Engineer: The target is an N-acetyltransferase domain-containing protein.

Target sequence: MLKDIIIRTFQKEDLEQVLQLFYETVHTVNAKDYNVLQLQAWAPDRLDRERWLESLEKNICYVADYKGVIVGFGDYNDEHYVDRLFTHKGYQGKGIASYILQKLEKEAVKLQHREIYTETSITAKPFFERNGYICLKEQKKQHNGQIFINYVMKKIAFS

Starting binder sequence: SYEEDYRRARRRQKIYLLRERLKYLLKKGRYAEALAAYNNFDPDPESDADDYDPPDPSFPPAAAV

Modelled complex:
């Protein structure tokens, strides 16, 4: 991981950078595994800022802050799920997502969650496998008029 | 089993997402949409019905390489 990256709790002032990071990462990094129509359905040009803020504030949410630039974020809900985990398109392959995931998993342990789940993209499936997740099911999900292949994955905490 | 784990986790997540969607729609005064979401909900893990409105911000984690 790059020197000077700070993993810290999401703050309201981070929202615009988080939304831009999500949009750009989906349309660039995930483009290798999803077609243009799927990418547009997943990350449309206009995101619901209020709903994003509410969910990020409700969930356990960390950001990776590199000299004032948000280069990653991820969150964990109270139903045992890693809901979101994204790394800035310009900072891929630097261990940022692993560090965020480890922080989220530690918080899950504090909540006494023995099992941690996620529903992940084709793109991120190998990352979760390297981090000790196993695939329970390949599924098809509809979202905004498009069909996506996703994977439900699980990790046992402290097992 | 993997199948039992999948079904339990998926059902739990679907119910969670419905709750969050309903809270949001009711907060916005979009009552007809909230009622439709409630009435059309299918807790079956194998149901892949699309939740078009509002887009779920938790759909799905992107690449984290």
């Amino acid at each position: 991981m790059l020197k000077d990256i700070i993993i810290r709790t999401f703050q309201k002032e981070d929202l615009e950078q988080v939304l831009q990071l999500f949009y750009e990462t989906v349309h660039t990094v995930n483009a290798k595994d999803y077609n243009v129509l799927q990418l547009q359905a997943w990350a449309p040009d206009r995101l619901d800022r209020e709903r994003w803020l509410e969910s990020l504030e409700k969930n356990i949410c960390y950001v990776a802050d590199y000299k004032g630039v948000i280069v990653g974020f991820g969150d964990y809900n109270d139903e045992h799920y890693v809901d979101r985990l994204f790394t800035h398109k310009g900072y891929q392959g630097k261990g940022i997502a692993s560090y965020i995931l480890q922080k989220l998993e530690k918080e899950a342990v504090k909540l006494q969650h023995r099992e941690i789940y996620t529903e992940t993209s084709i793109t991120a499936k190998p990352f979760f496998e390297r981090n000790g997740y196993i695939c329970l099911k390949e599924q098809k999900k509809q979202h905004n008029g498009q069909i996506f292949i996703n994977y439900v994955m699980k990790k046992i905490a402290f097992s | 089993s993997y199948e039992e784990d999948y079904r339990r986790a998926r059902r739990r997540q679907k119910i969670y997402l419905l709750r969050e969607r309903l809270k949001y729609l009711l907060k916005k005064g979009r009552y007809a949409e909230a009622l439709a979401a409630y009435n059309n909900f299918d807790p079956d893990p194998e149901s892949d019905a699309d939740d078009y409105d509002p887009p779920d911000p938790s759909f799905p984690p992107a690449a984290a390489v």

Analyst: All structures and binding outcomes here are computer predictions, not measurements.

Engineer: What happens to binding if the binder takes Y to D at position 2 and P to G at position 55?

Analyst: Nothing, the prediction suggests. Binder Y2 rests against target I134 and L136, while D2 keeps only L136. G55 preserves the backbone hydrogen bond to target R51, which needs no particular side chain. The starting design remains the current lead.

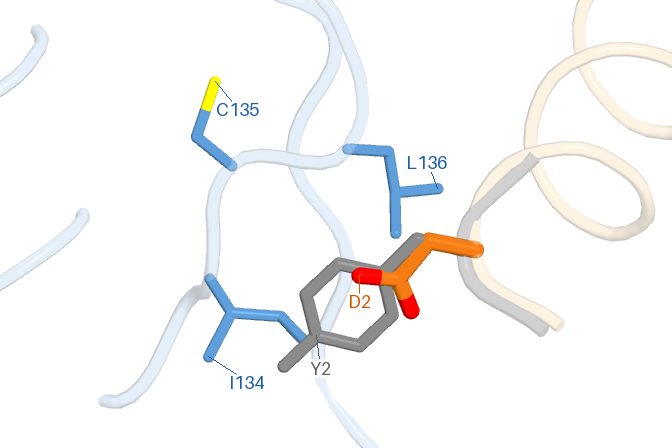
Y to D at binder position 2 beside target I134 and L136, with old side chains gray, new ones orange and target residues blue. Throughout, dashed lines are the polar contacts of just the one model drawn; only those that persist from model to model count as bonds in the text.

Engineer: Are D to F at position 5 and R to F at position 19 affinity-enhancing, affinity-reducing or neutral?

Analyst: Strongly affinity-reducing, as modelled, so both are dropped. The variant finds no reliable binding position. Binder D5 forms a salt bridge with target K154, and binder R19 with target E79. Uncharged rings can replace neither pairing, which may explain the loss.

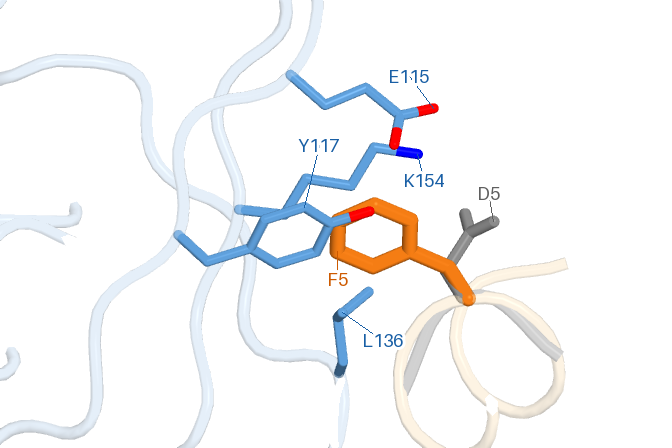
D to F at position 5, overlaid on the earlier pose, near target E115, L136 and K154.

Engineer: Do Y to H at position 2, D to G at position 5 and F to L at position 59 affect binding?

Analyst: They seem to: predicted binding weakens sharply, and the placement becomes uncertain. Binder F59 lies against target W42, K141, H143 and F148, a largely aromatic patch that leucine may fill less well. G5 also gives up the bridge to target K154 and could loosen the first helix. The blame can't be divided, and the lead stands.

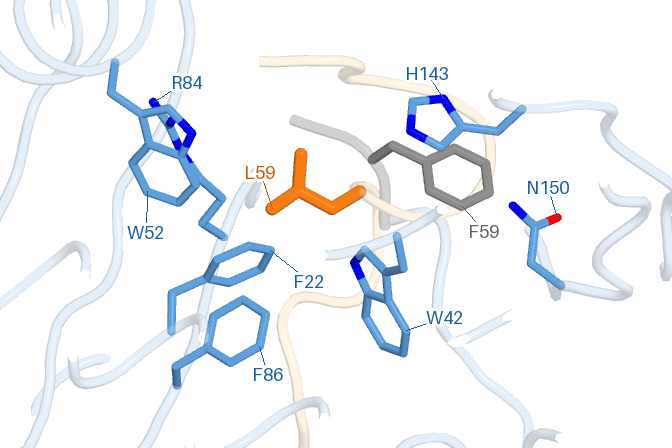
F to L at position 59, near target W42, F86 and H143.

Engineer: How would you sum up P to W at position 57, P to Y at position 61 and A to L at position 63?

Analyst: A steep predicted decline, with no dependable pose, so none is kept. In the lead, binder P57 sits against target R51 and W52, binder P61 meets target E119 and T120, and binder A63 makes only glancing contacts. All three replacements are bulkier, so the binder's tail may no longer fit.

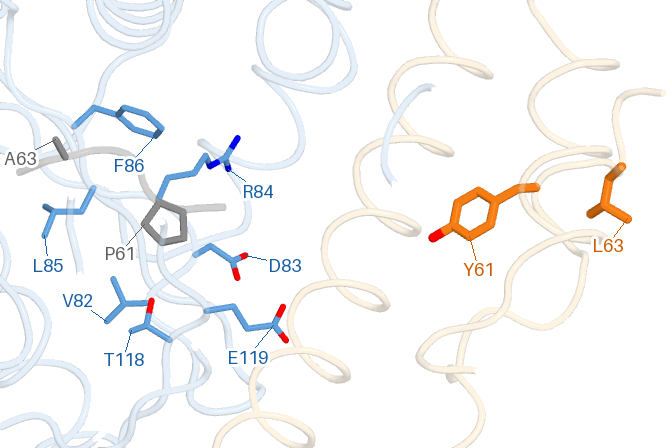
P to Y at position 61 and A to L at position 63, overlaid on the earlier pose, near target D83, L85 and E119.

Engineer: Which category fits R to K at position 19 with Y to F at position 24?

Analyst: Affinity-reducing, by a wide predicted margin, and the lead is unchanged. F24 lacks the hydroxyl with which binder Y24 can hydrogen-bond to target D48. K19 stays positive but may pair with target E79 less well than arginine. With no trustworthy pose to inspect, these explanations are tentative.

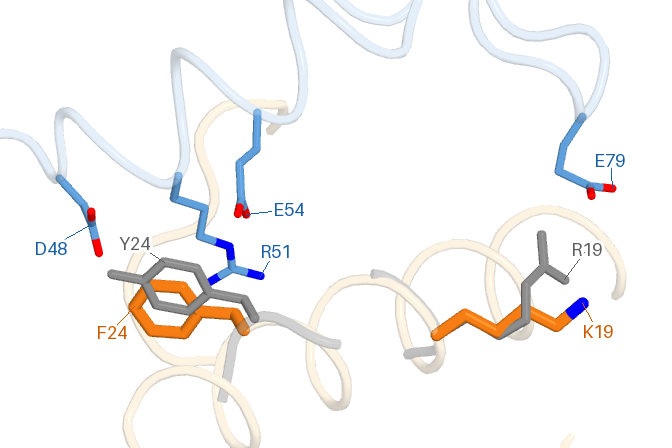
Y to F at position 24 and R to K at position 19, near target D48, R51 and E79.

Engineer: Is binding affected by P to A at position 61 and V to A at position 65?

Analyst: Apparently so: modelled binding is far weaker, no convincing pose emerges, and both are discarded. Binder P61 contacts target E119 and T120, while binder V65 bonds to target G93 through backbone atoms that alanine also has. The contacts don't readily explain so large a fall.

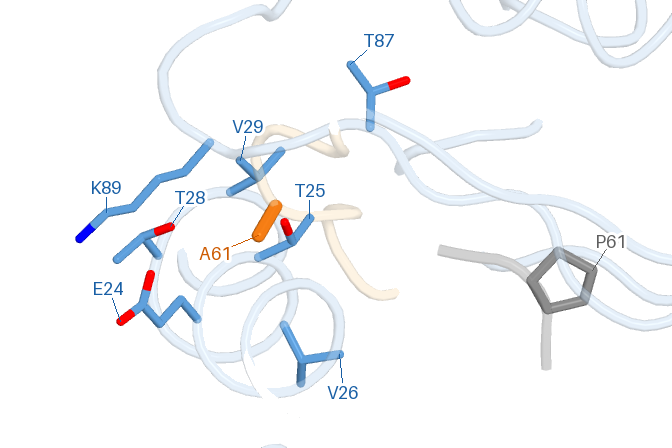
P to A at position 61, overlaid on the earlier pose, near target T25, V29 and T87.

Engineer: What is the short verdict on Q to R at position 13 and P to D at position 55?

Analyst: Improvement, in the prediction, making this the current lead. Binder Q13 hydrogen-bonds to target N77 and D83. R13 instead forms a salt bridge with D83 and still lies against target Y81. Binder D55 keeps the backbone bond to target R51 but puts a negative charge near target D48. The new bridge is the likelier benefit, though the mutations arrive together.

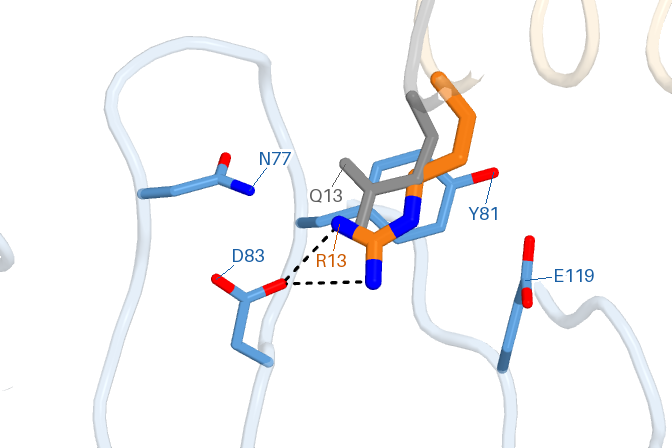
Q to R at position 13, near target N77, Y81, D83 and E119.

Engineer: How would you classify A to D at position 49, D to N at position 56 and P to M at position 61?

Analyst: Affinity-neutral, as computed, so they aren't carried forward. Binder positions 49 and 56 only graze the target before and after. M61 keeps the proline's contacts with target W42, T120 and S121 but loses E119 and N150. Binder D51 gains a bridge to target K141 while nearing the like charge of target E119, and these shifts may cancel.

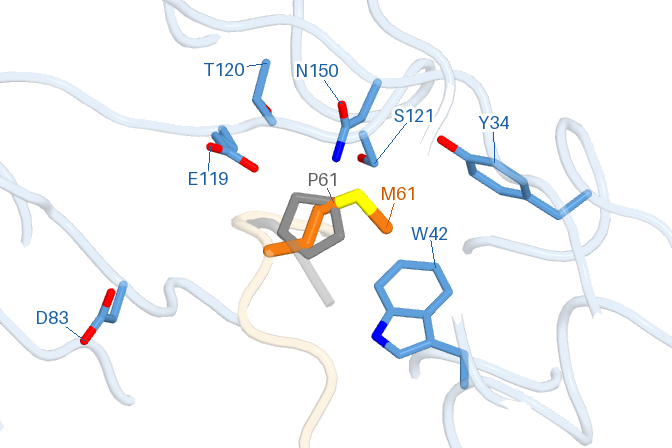
P to M at position 61, near target W42, T120 and S121.

Engineer: Do Y to L at position 2 and R to L at position 12 make a difference?

Analyst: They seem to: predicted binding improves, and both join the current lead. Binder R12 lies against target E79 and H80, whereas L12 settles against H80 and Y117, whose rings plausibly suit a nonpolar side chain. Binder R10 also gains a salt bridge to target E119. L2 merely brushes the target, so position 12 looks the likelier contributor.

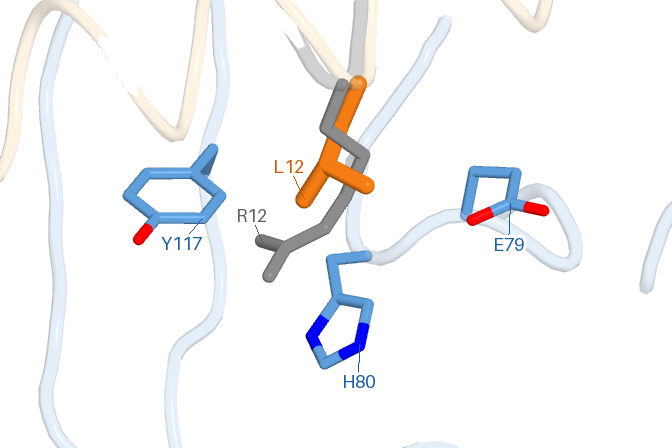
R to L at position 12, near target E79, H80 and Y117.

Engineer: Briefly, what follows from R to I at position 19, P to N at position 54 and F to Y at position 59?

Analyst: A predicted decline, so the lead stays. Binder R19 bridges target D78 and E79, while I19 holds on to nothing. Binder Y59 keeps target H143 and gains K141, but loses the phenylalanine's contacts with W42 and F148. Binder N54 adds a hydrogen bond to the backbone of target N144, apparently too little to compensate.

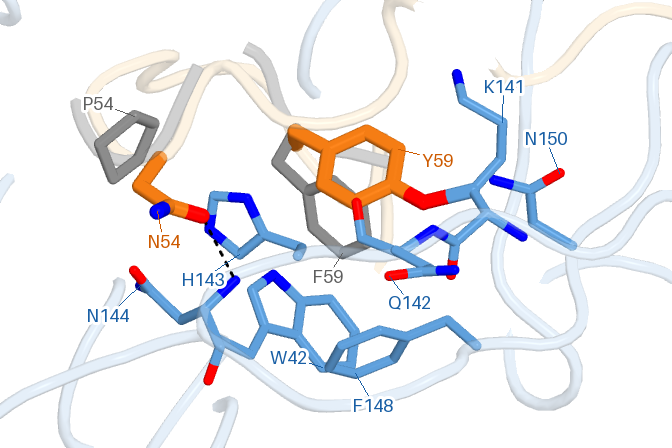
F to Y at position 59 and P to N at position 54, near target W42, H143, N144 and F148.

Engineer: Are L to R at position 12 and R to Q at position 13 enhancing, reducing or neutral?

Analyst: Heavily affinity-reducing in the model, and neither is kept. Both restore starting residues. Binder R12 bridges target E79 but leaves Y117, and binder Q13 loses the bridge to target D83. The links from binder R8 to target Y117 and binder R10 to target E119 also disappear, suggesting that this stretch of helix seats less well.

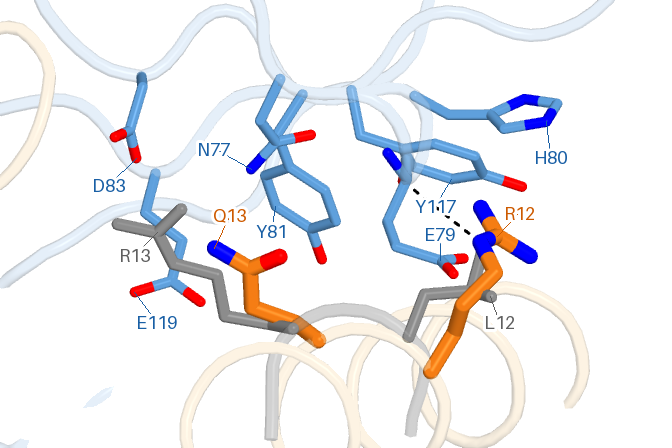
R to Q at position 13 and L to R at position 12, near target E79, D83 and Y117.

Engineer: Does binding respond to R to T at position 8 and R to V at position 19?

Analyst: It seems to: predicted binding weakens greatly, so the lead keeps both arginines. Binder R8 hydrogen-bonds to target Y117, and binder R19 pairs with target D78 and E79. Neither replacement makes lasting contact. Both are short and branch near the backbone, so they probably lack the reach and may also suit the helix less.

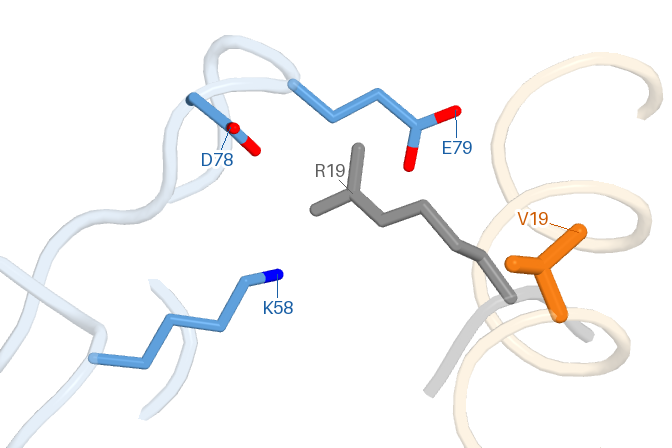
R to V at position 19, near target K58, D78 and E79.

Engineer: What is the consequence of L to I at position 2 and R to K at position 10?

Analyst: None is predicted, and the lead holds. Binder I2 rests against target L136, which leucine only skims. Binder K10 trades the arginine's bridge to target E119 for a hydrogen bond to Q139, and remains near the positive K141. The exchange appears about even.

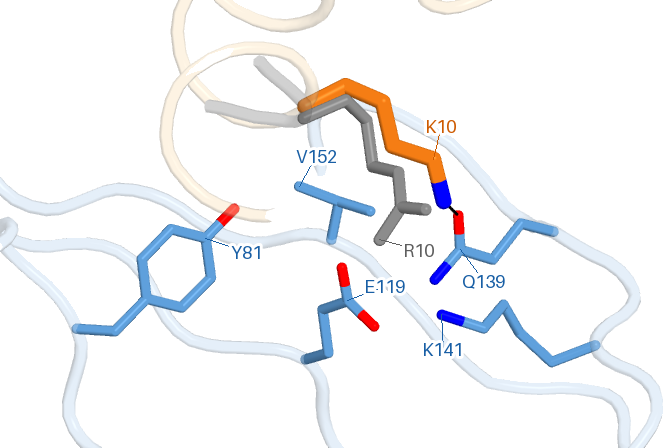
R to K at position 10, near target E119, Q139 and K141.

Engineer: Where do E to I at position 3 and P to A at position 57 fall?

Analyst: Among the affinity-neutral changes, by prediction, so neither is adopted. Binder E3 hardly reaches target K137, and I3 has no stable partner. Binder A57 loses the proline's contacts with target R51, W52 and R84, which suggests that they are dispensable or offset elsewhere.

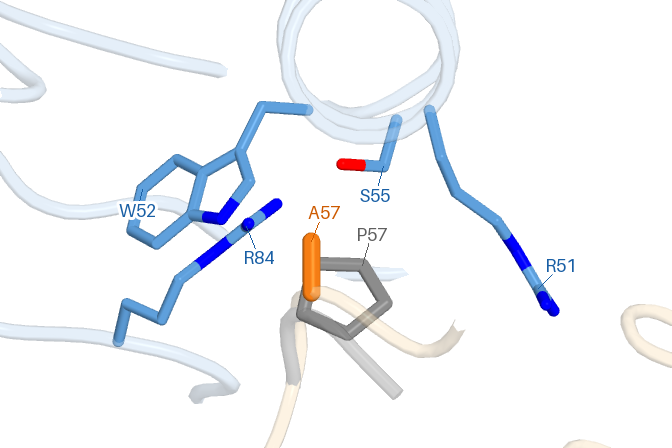
P to A at position 57, near target R51, W52 and R84.

Engineer: Do K to A at position 28, P to A at position 61 and V to A at position 65 alter binding?

Analyst: They don't appear to in the prediction, and the lead is retained. Binder A28 loses the bridge to target E50, and binder A65 loses the valine's contacts with target L85, A97 and F127. Binder A61 gains a backbone hydrogen bond with target E119, plausibly because alanine has the backbone NH that proline lacks. The same tail pair fares much worse in the starting design, so its effect seems to depend on the surrounding sequence.

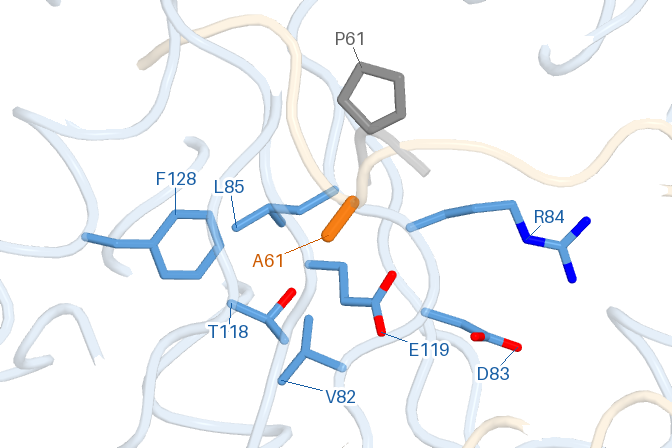
P to A at position 61, with the old binder overlaid on the new pose, near target L85 and E119.

Engineer: How would you summarise K to R at position 23, Y to D at position 52 and D to N at position 56?

Analyst: A predicted improvement, and all three enter the current lead. Binder K23 sits near the like charge of target K58. R23 lies along that residue and reaches target E54 for a salt bridge, while binder Y24 gains contact with target E50. Binder positions 52 and 56 have little or no target contact either way. That points to R23, although no variant isolates it.

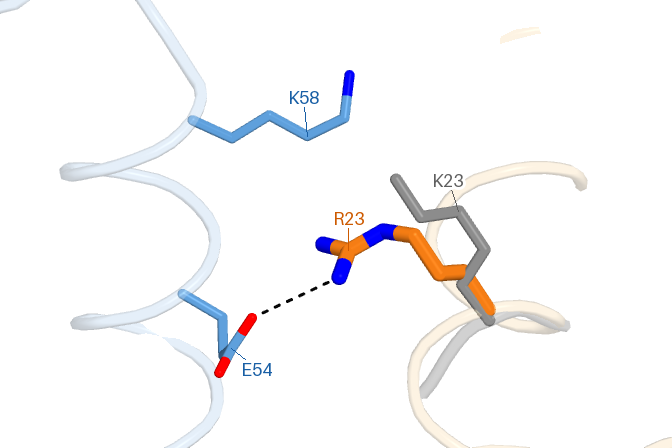
K to R at position 23, near target E54 and K58.

Engineer: How do you categorise D to N at position 55 with P to A at position 61?

Analyst: Affinity-neutral, as modelled, leaving the lead in place. Binder N55 removes the charge repulsion with target D48, and binder A61 adds backbone bonds with target L85 and E119. However, binder Y24 loses target E50 and binder P57 loses its bond to target R84, perhaps offsetting the gains.

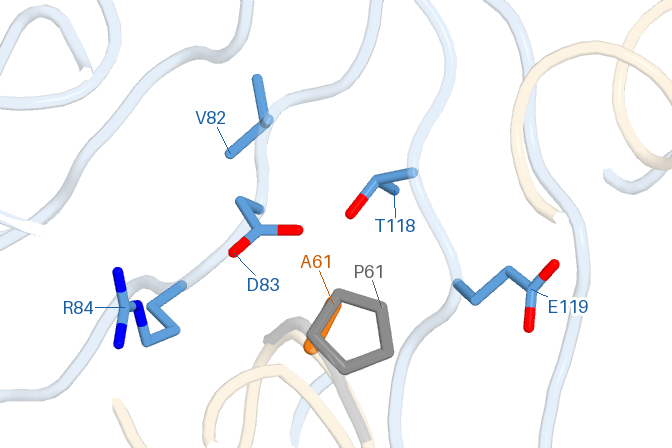
P to A at position 61, near target D83 and E119.

Engineer: Do L to R at position 12, P to S at position 45 and P to M at position 61 influence binding?

Analyst: They seem to: computed binding weakens, so they are set aside. Binder R12 bridges target E79 and hydrogen-bonds to H80, but loses the leucine's contact with Y117. Binder R8 loses its bond to Y117 too. Binder position 45 stays off the interface, and M61 adds contacts with target V82 and D83, so suspicion falls mainly on position 12.

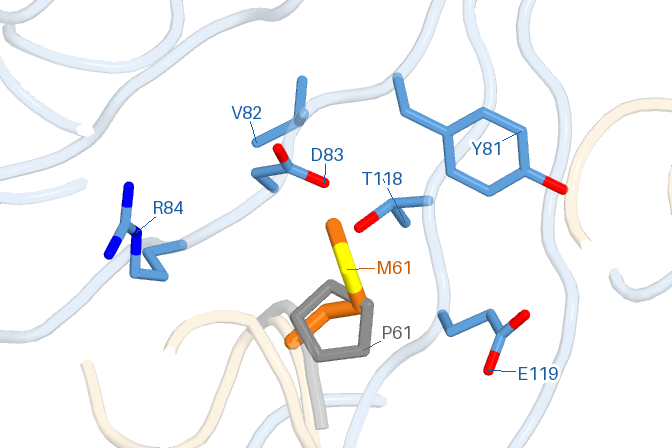
P to M at position 61, near target V82, D83 and E119.

Engineer: And, L to R at position 12 with P to A at position 61?

Analyst: Decline, the model predicts, so the lead stands. Binder R12 bridges target E79 and this time still touches Y117, yet binder R8 again loses its bond to Y117, and binder R10 its bridge to target E119. Binder A61 bonds to the backbone of target L85 and E119, as it does in a neutral variant of this lead. I infer that arginine at position 12 unsettles neighbouring contacts that leucine supports.

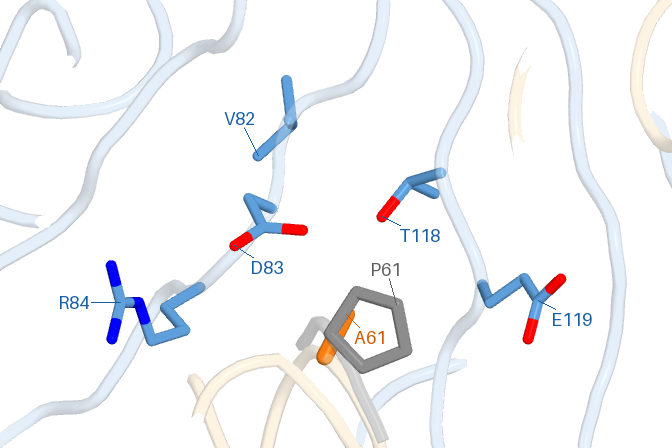
P to A at position 61, near target D83, R84 and E119.

Engineer: Which design comes out best overall?

Analyst: The current lead, with L2, L12, R13, R23, D52, D55 and N56 as its new residues. It is predicted to bind far better than the starting design, with a confidently modelled interface.

Final binder sequence: SLEEDYRRARRLRKIYLLRERLRYLLKKGRYAEALAAYNNFDPDPESDADDDDPDNPSFPPAAAV

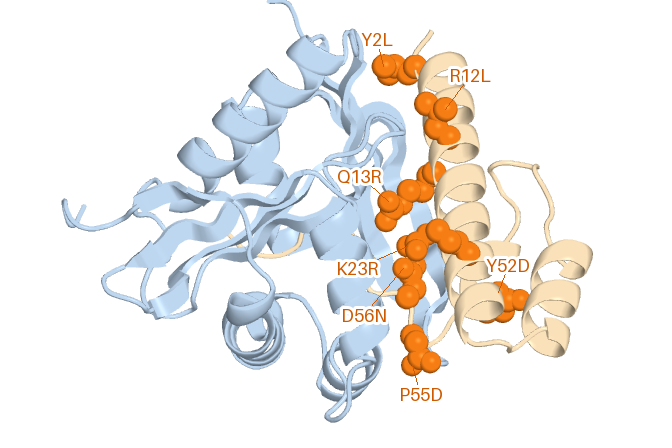
The final complex, with the target pale blue, the binder pale orange and the side chains that differ from the start as orange spheres.

Engineer: What does this target want from a binder?

Analyst: The predictions favor a first helix that matches the target's charges, though each residue's role is inferred from combined mutations. They favor arginines at binder positions 8, 13, 19 and 23, reaching target E115 and Y117, D83, D78 and E79, and E54 respectively. Binder position 5 suits an acid facing target K154, position 12 a leucine against target H80 and Y117, and position 24 a tyrosine bonding to target D48. In the tail, they favor binder F59 against target H143 and F148, followed by compact residues whose backbone can bond to target L85 and T87. Binder positions 2 and 3 look tolerant.

The changes to avoid, on these predictions, are replacing R19, even with lysine, removing the acid at position 5, swapping out F59, loading the tail with several bulky side chains, and returning arginine to position 12, despite the salt bridge it offers.